Student: The target is a DUF7480 domain-containing protein from Enterobacterales: MNRIILVGTLALLLAGCMHMNDPRPKNYAANITVVDNHVCVRVQPEGDERLAGVIIEEIGNANAILGKHFTDNEMPAVTAATCIPDDNYKFEDGKSYGVSVTLLSPDKRNKGLEPAARLFGVGFSVRNENGIIQVVPAR

The starting design is a 68-residue minibinder: DAFDEFRYFFYYFYGVELKPEDLKLAKEDENKKIYVAKFKKGDKKYLVTLILKKDGSKYIDFKIKRIN

A model of the two together, with the target as the first chain:
């Protein structure tokens, strides 16, 4: 009787420990600038992180979410000095956008370490005056 | 495979687990396969469309739209 109750209590405690941290990555801020008259999103990679995906959303347009996901074997290198590739996405005058970037550490993923991915985001508005592109970060 | 890696990525970005059985082949031609899946987040319903090229590319282009 008492041993059955203790085993049940211990099993519940072990099940409680299995409710550990949310595996989803923390949200980090990406940087937004203009380089050579193009929108430039930059992130700060750590360790062996590579580009796992990019999502571009026009704010207020639920039909205008586009993304690209790279498989582990084809993840582009990324540095803090280079712009995240956007496939020549047309950022239009007077519109606002959100860009999300996922970096993945192959080493952490292969070792089962969490979080193996980090998510970066930035919101901004675009102005294009006489062919000169400007961005205004949200807030 | 590429779907497993995409589903891992999608979980981290949208907090949604796409099951393999939710991905339906919508179109296939000599150059590509197009899969669709529906998912919910809160009371909103979405369709994700995946474009897989048959040219050896190791990426998936995708689109998401709200359907309700």
């Amino acid at each position: 009787m008492n041993r059955i109750i203790l085993v049940g209590t211990l099993a519940l405690l072990l099940a409680g420990c299995m409710h550990m941290n949310d595996p989803r990555p923390k949200n980090y801020a990406a940087n937004i600038t203009v380089v050579d008259n193009h929108v430039c999103v930059r992130v700060q990679p750590e360790g062996d992180e590579r580009l796992a995906g990019v999502i571009i959303e026009e704010i207020g347009n639920a039909n205008a979410i586009l993304g690209k996901h790279f498989t582990d074997n084809e993840m582009p290198a990324v540095t803090a000095a280079t712009c995240i590739p956007d496939d020549n996405y047309k950022f239009e005058d007077g519109k606002s956008y959100g860009v999300s970037v996922t970096l993945l550490s192959p080493d952490k993923r292969n070792k089962g370490l969490e979080p193996a991915a980090r998510l970066f985001g930035v919101g901004f508005s675009v102005r294009n005056e006489n062919g000169i592109i400007q961005v205004v970060p949200a807030r | 495979d590429a779907f497993d890696e995409f589903r891992y990525f999608f979980y981290y970005f949208y907090g949604v687990e796409l099951k393999p059985e939710d991905l339906k082949l919508a179109k296939e031609d000599e150059n590509k396969k197009i899969y669709v899946a529906k998912f919910k987040k809160g009371d909103k319903k979405y369709l994700v469309t995946l474009i897989l090229k048959k040219d050896g590319s190791k990426y998936i282009d995708f689109k998401i739209k709200r359907i309700n």

Where do they meet?

Tutor: The binder's strand 4 pairs through backbone hydrogen bonds with a target strand running from I65 to F70. Its helix 1 lies across the target's G53, I55, S100, T102 and L119, reaching the loop at P23 to P25. All structures and binding outcomes here are computed, not measured.

Student: What does F to T at position 62 do?

Tutor: Computed binding drops steeply. The binder's F62, on strand 4, rests against the target's I55, G67 and K68 and pairs with G67's backbone. Threonine gives no reliable placement, perhaps because it is too small to cover that surface.

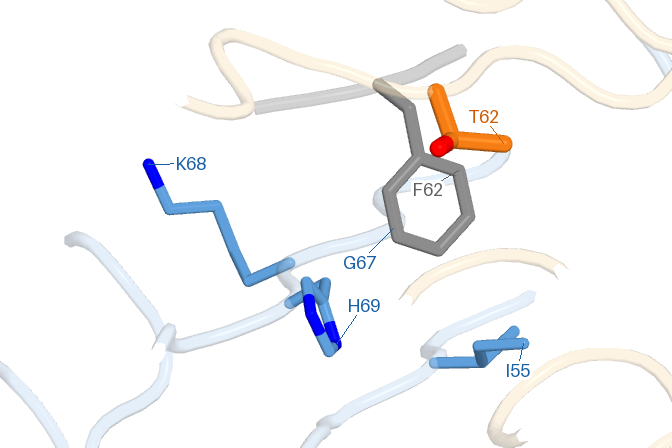
F to T at binder position 62, old side chain gray and new orange, with target I55, G67, K68 and H69 in blue. These views use one predicted model apiece and draw its polar contacts as dashes; a bond that most other predictions lack is treated as absent in the text.

Student: And K to I at position 65?

Tutor: It ranks far lower. On strand 4, lysine lies against the target's N63. With isoleucine the binder sits differently, and the residue only grazes the target's C17 and M20. A branched hydrophobic group may suit that polar neighbor poorly.

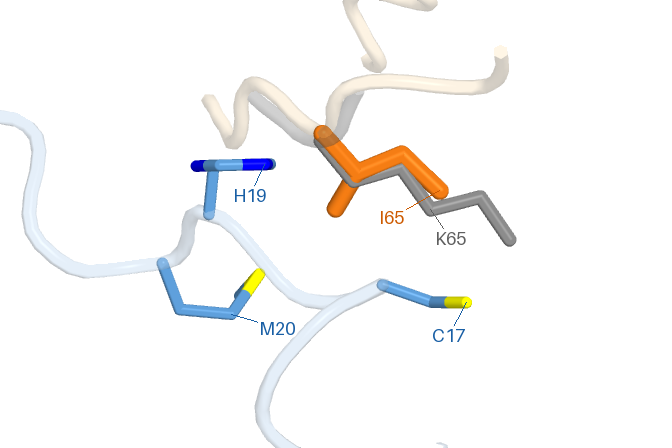
K to I at position 65, the old binder overlaid on the new pose, with target C17, H19 and M20.

Student: What about F to H at position 62?

Tutor: The calculation strongly disfavors it, and again the binder's placement is uncertain. Histidine keeps a ring, but a smaller, more polar one, so the patch around the target's I55 seems to need hydrophobic bulk.

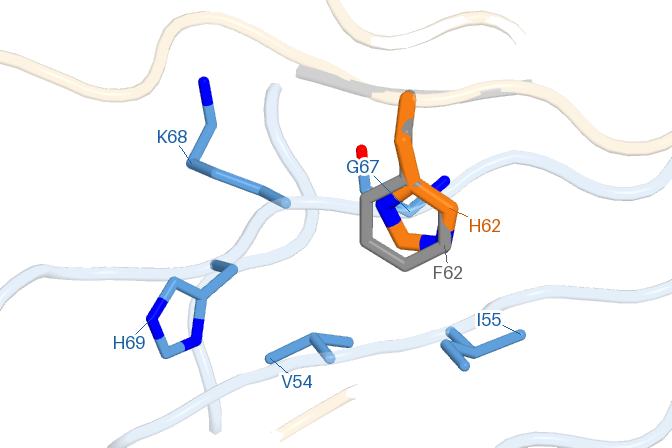
F to H at position 62, overlaid on the earlier pose, with target I55, G67, K68 and H69.

Student: How does Y to I at position 12 fare?

Tutor: Computed binding goes up, and this variant becomes the parent. On helix 1, tyrosine touches the target's P23, R24, P25 and A117, whereas isoleucine just brushes A117 and L119. A compact side chain may let the helix settle, though the contacts alone don't explain the gain.

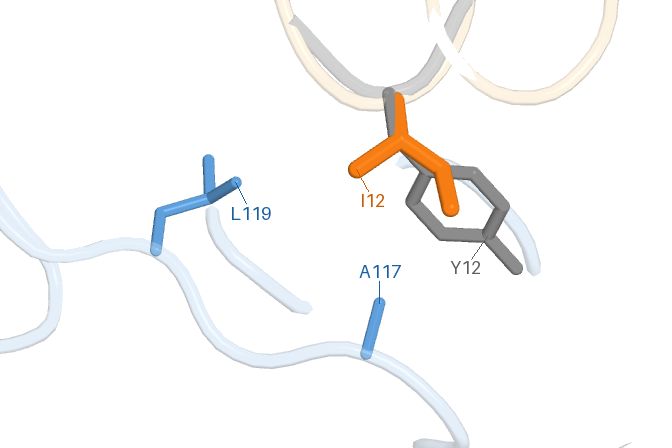
Y to I at position 12, the old binder overlaid on the new pose, with target A117 and L119.

Student: What happens with E to K at position 5?

Tutor: It ranks lower than the parent. Glutamate, on helix 1, hydrogen-bonds to the backbone of the target's D72 despite their like charges. Lysine forms a salt bridge with D72, but loses that bond and nears the target's positive R109, which may outweigh the attraction.

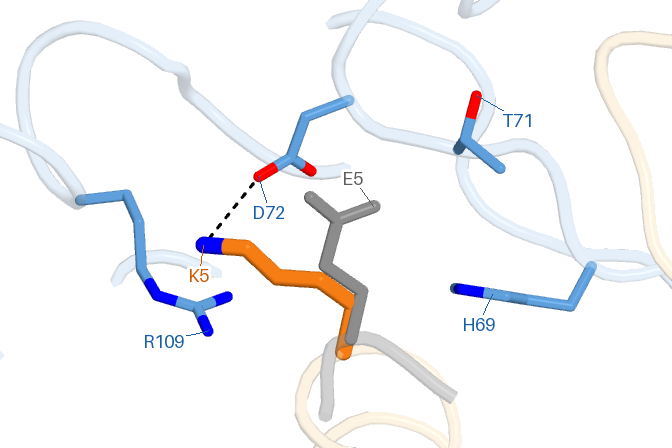
E to K at position 5, with target H69, T71, D72 and R109.

Student: And F to M at position 62, with R to Y at position 66?

Tutor: The pair is heavily disfavored by the calculation. Methionine keeps the target's I55 and G67 but loses K68. Further along strand 4, tyrosine keeps arginine's backbone pairing with the target's A62, while the binder's I12 gains a backbone bond to target R24. The earlier variants make losing F62 the likelier cause, but it isn't isolated.

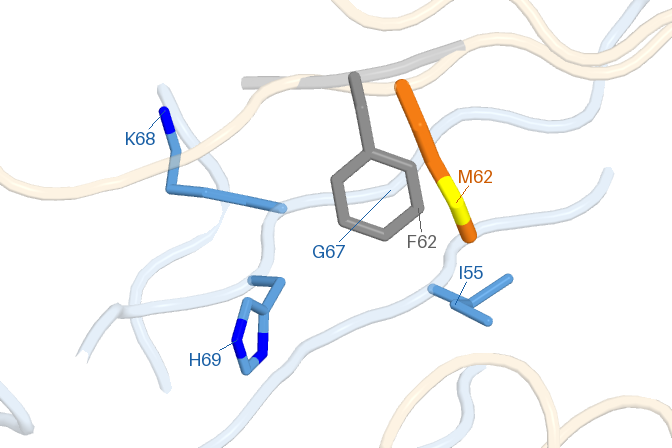
F to M at position 62, with target I55, G67, K68 and H69.

Student: How about K to N at position 41 and K to M at position 65?

Tutor: Computed binding falls sharply. Position 41, on strand 2, has no lasting target contact either way, and methionine touches the target's N63 as lysine does. The contacts offer no explanation, though both disfavored replacements at 65 remove a positive charge.

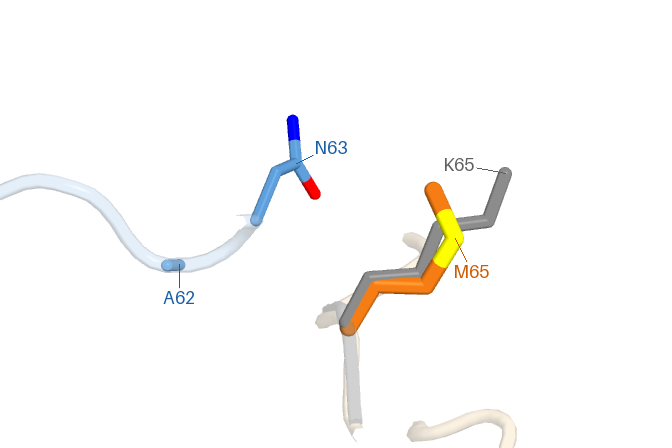
K to M at position 65, with target A62 and N63.

Student: What of E to R at position 5, with K to E at position 58?

Tutor: That variant ranks much lower. Arginine, like lysine, trades the bond to the backbone of target D72 for a salt bridge. In the binder's loop, E58 keeps lysine's contacts and adds a hydrogen bond to target T71, but puts an acid against target E74. Either swap could be responsible.

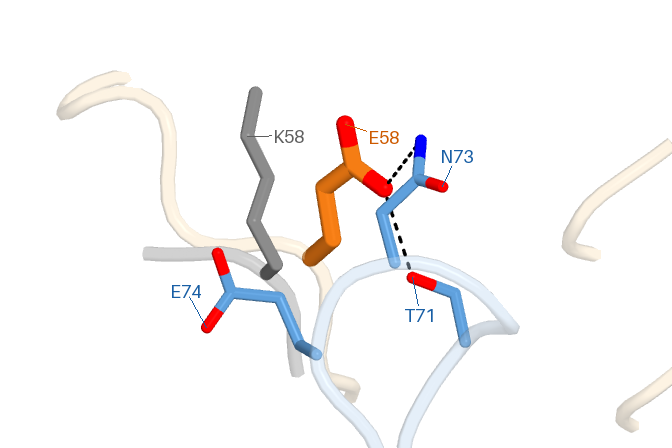
K to E at position 58, with target T71, N73 and E74.

Student: And I to M at position 60?

Tutor: Computed binding goes down. Both residues pair with the backbone of the target's H69, so the contacts don't show why. Isoleucine's branched side chain may hold strand 4 in shape better.

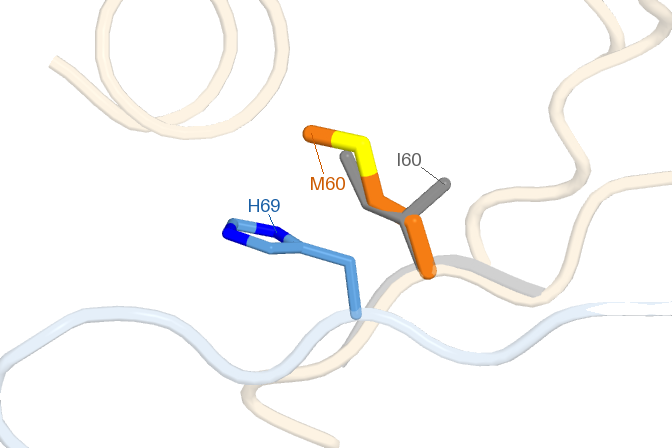
I to M at position 60, with target H69.

Student: What about F to N at position 13, with K to G at position 58?

Tutor: The calculation favors this pair, making it the new parent. On helix 1, phenylalanine leans on the target's I55, S100 and L119. Asparagine keeps I55, hydrogen-bonds to the hydroxyl-bearing S100 and T102, and bonds through its backbone to R24. Glycine keeps the backbone bonds to target T71 but leaves E74, and the binder's F9 gains target A52. Matching the hydroxyls plausibly helps, but neither swap can take sole credit.

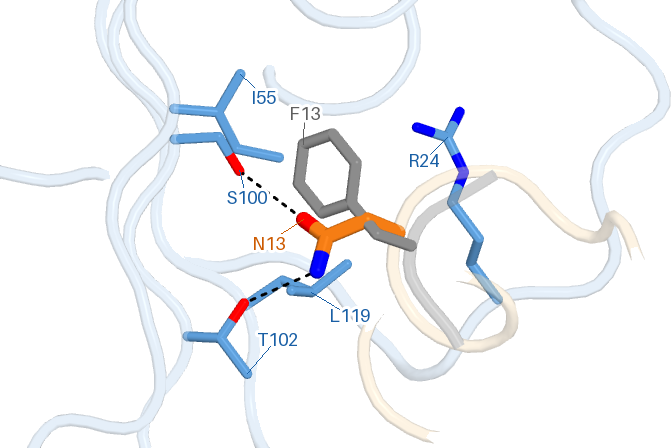
F to N at position 13, with target R24, I55, S100, T102 and L119.

Student: Next, Y to W at position 59 and I to W at position 64?

Tutor: Together they rank far below the parent. On strand 4, Y59 touches the target's K68 and F70; tryptophan keeps F70 but trades K68 for E74. W64 retains isoleucine's pairing with target I65. The binder's G58 loses its bonds to target T71, though its S57 gains one, and its K53 nears the like-charged target K68. The added bulk may distort the strand's fit.

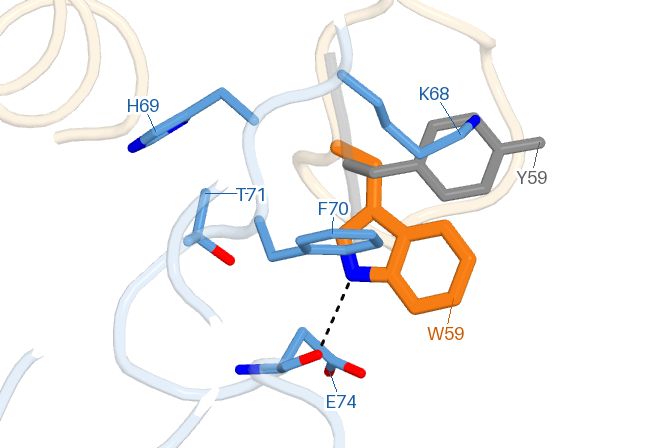
Y to W at position 59, with target K68, F70, T71 and E74.

Student: What does F to Y at position 9 do?

Tutor: Computed binding holds about level, so the parent stays. This helix ring still meets the target's A52, G53, H69 and T102 but loses I55, and the binder's N13 loses its bonds to target R24 and S100. The hydroxyl seems tolerated without helping.

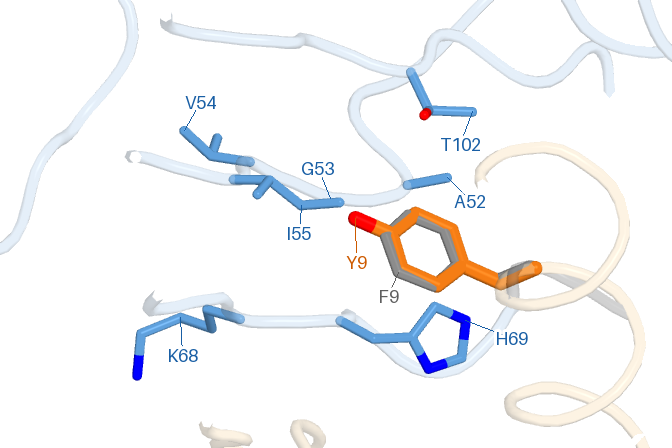
F to Y at position 9, with target A52, G53, I55, H69 and T102.

Student: And G to N at position 58?

Tutor: It ranks about even. Asparagine keeps the backbone pairing with the target's T71, drops the other bond to it, and touches E74. Glycine itself appears unnecessary.

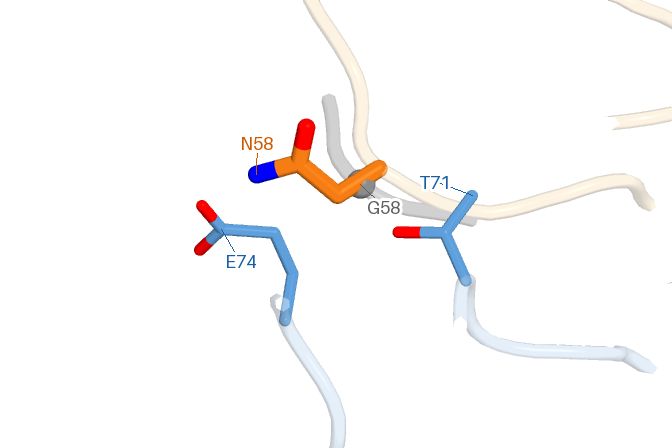
G to N at position 58, with target T71 and E74.

Student: How about I to M at position 12, with K to G at position 63?

Tutor: The calculation shows no real preference. In this parent, I12 touches the target's P25, A117 and L119; methionine keeps only P25. The binder's N13 picks up L119 but loses its bond to R24. On strand 4, glycine gives up lysine's close contact with target L66, suggesting that contact is dispensable.

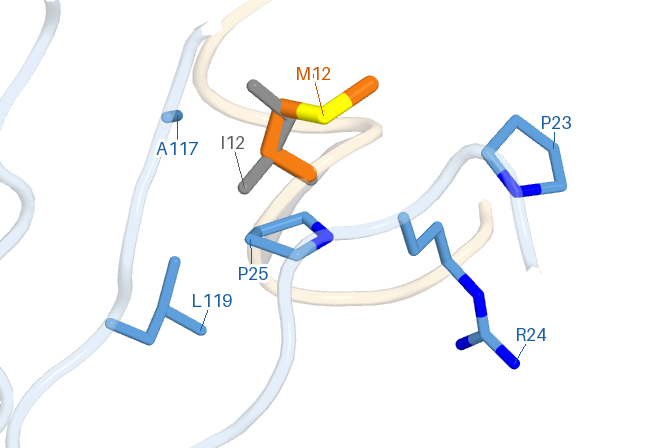
I to M at position 12, with target P25, A117 and L119.

Student: What happens with Y to S at position 8?

Tutor: Computed binding barely moves. Tyrosine, on helix 1, lies against the target's R109; serine makes no lasting contact, and the binder shifts. That ring apparently contributes little.

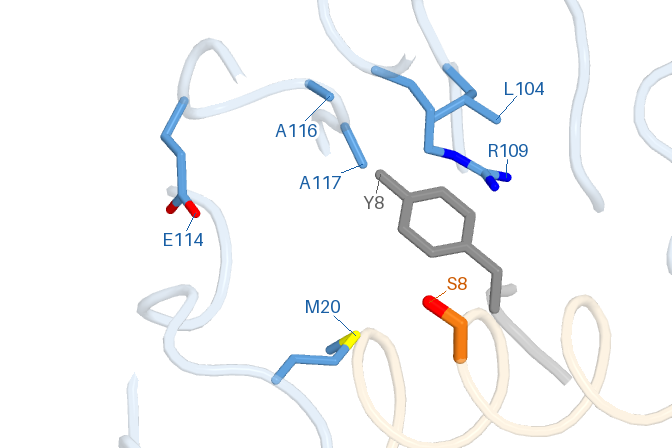
Y to S at position 8, with target L104, R109, A116 and A117.

Student: And K to R at position 65?

Tutor: It ranks alongside the parent. Arginine touches the target's N63 just as lysine does. Unlike isoleucine and methionine, it keeps a long, positive side chain, which may be what this position needs.

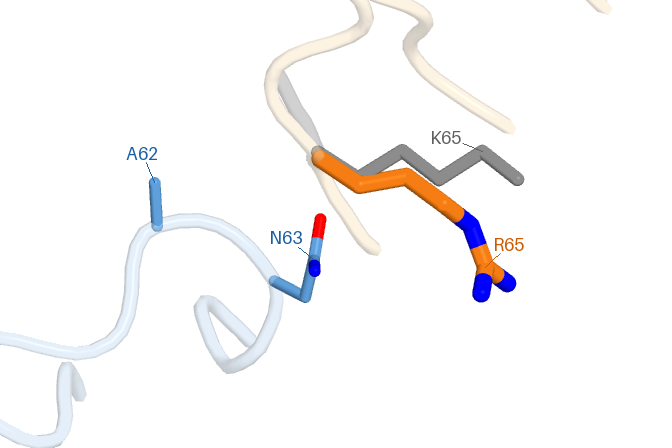
K to R at position 65, with target A62 and N63.

Student: What about R to K at position 66?

Tutor: Computed binding is essentially unchanged. Lysine preserves the contact and backbone pairing with the target's A62, although the binder's N13 loses its bond to target R24. Either basic residue seems to serve.

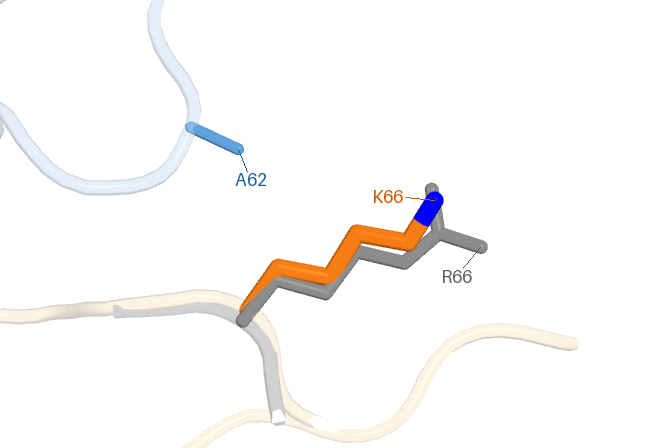
R to K at position 66, with target A62.

Student: And Y to N at both positions 14 and 59?

Tutor: The ranking stays about the same. On helix 1, N14 gives up the target's I55 and skims R24. N59 keeps target F70, trades K68 for E74, and bonds to T71's backbone. The binder shifts, its S57 bonding to T71 in place of G58, so new contacts may offset the lost ones.

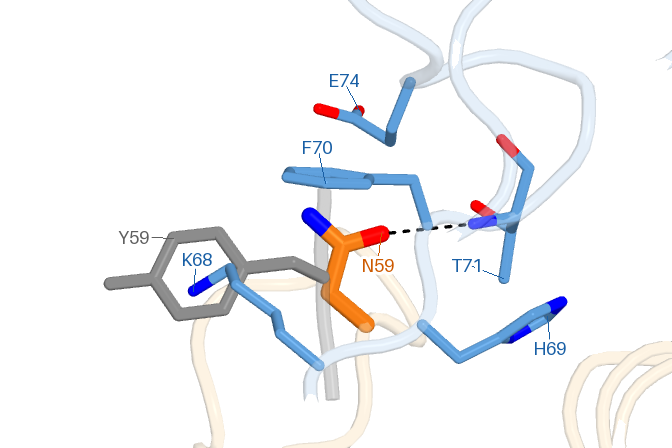
Y to N at position 59, with target K68, F70, T71 and E74.

Student: Which design comes out best overall?

Tutor: The one carrying Y to I at position 12, F to N at position 13 and K to G at position 58: DAFDEFRYFFYINYGVELKPEDLKLAKEDENKKIYVAKFKKGDKKYLVTLILKKDGSGYIDFKIKRIN

It ranks far above the start, with a confidently predicted interface.

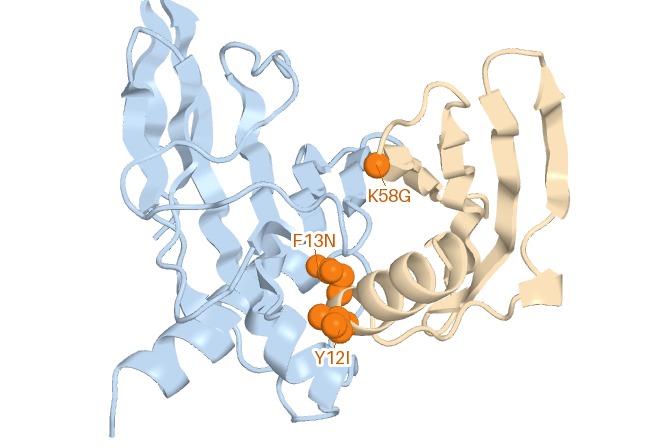
The final complex, target pale blue and binder pale orange, with changed side chains as orange spheres.

Student: So what does this target want from a binder?

Tutor: The predictions favor a strand paired along the target's A62 to T71, with phenylalanine at binder position 62 over target I55 and G67, isoleucine at 60, and lysine or arginine at 65. On the helix, they favor glutamate at 5, an aromatic ring at 9, an aliphatic residue at 12 and, alongside glycine or asparagine at 58, asparagine at 13 facing target S100 and T102. Binder positions 8, 14 and 63 look more forgiving. The predictions argue against smaller or polar residues at 62, hydrophobic ones at 65, a positive charge at 5, and tryptophans at 59 and 64 together.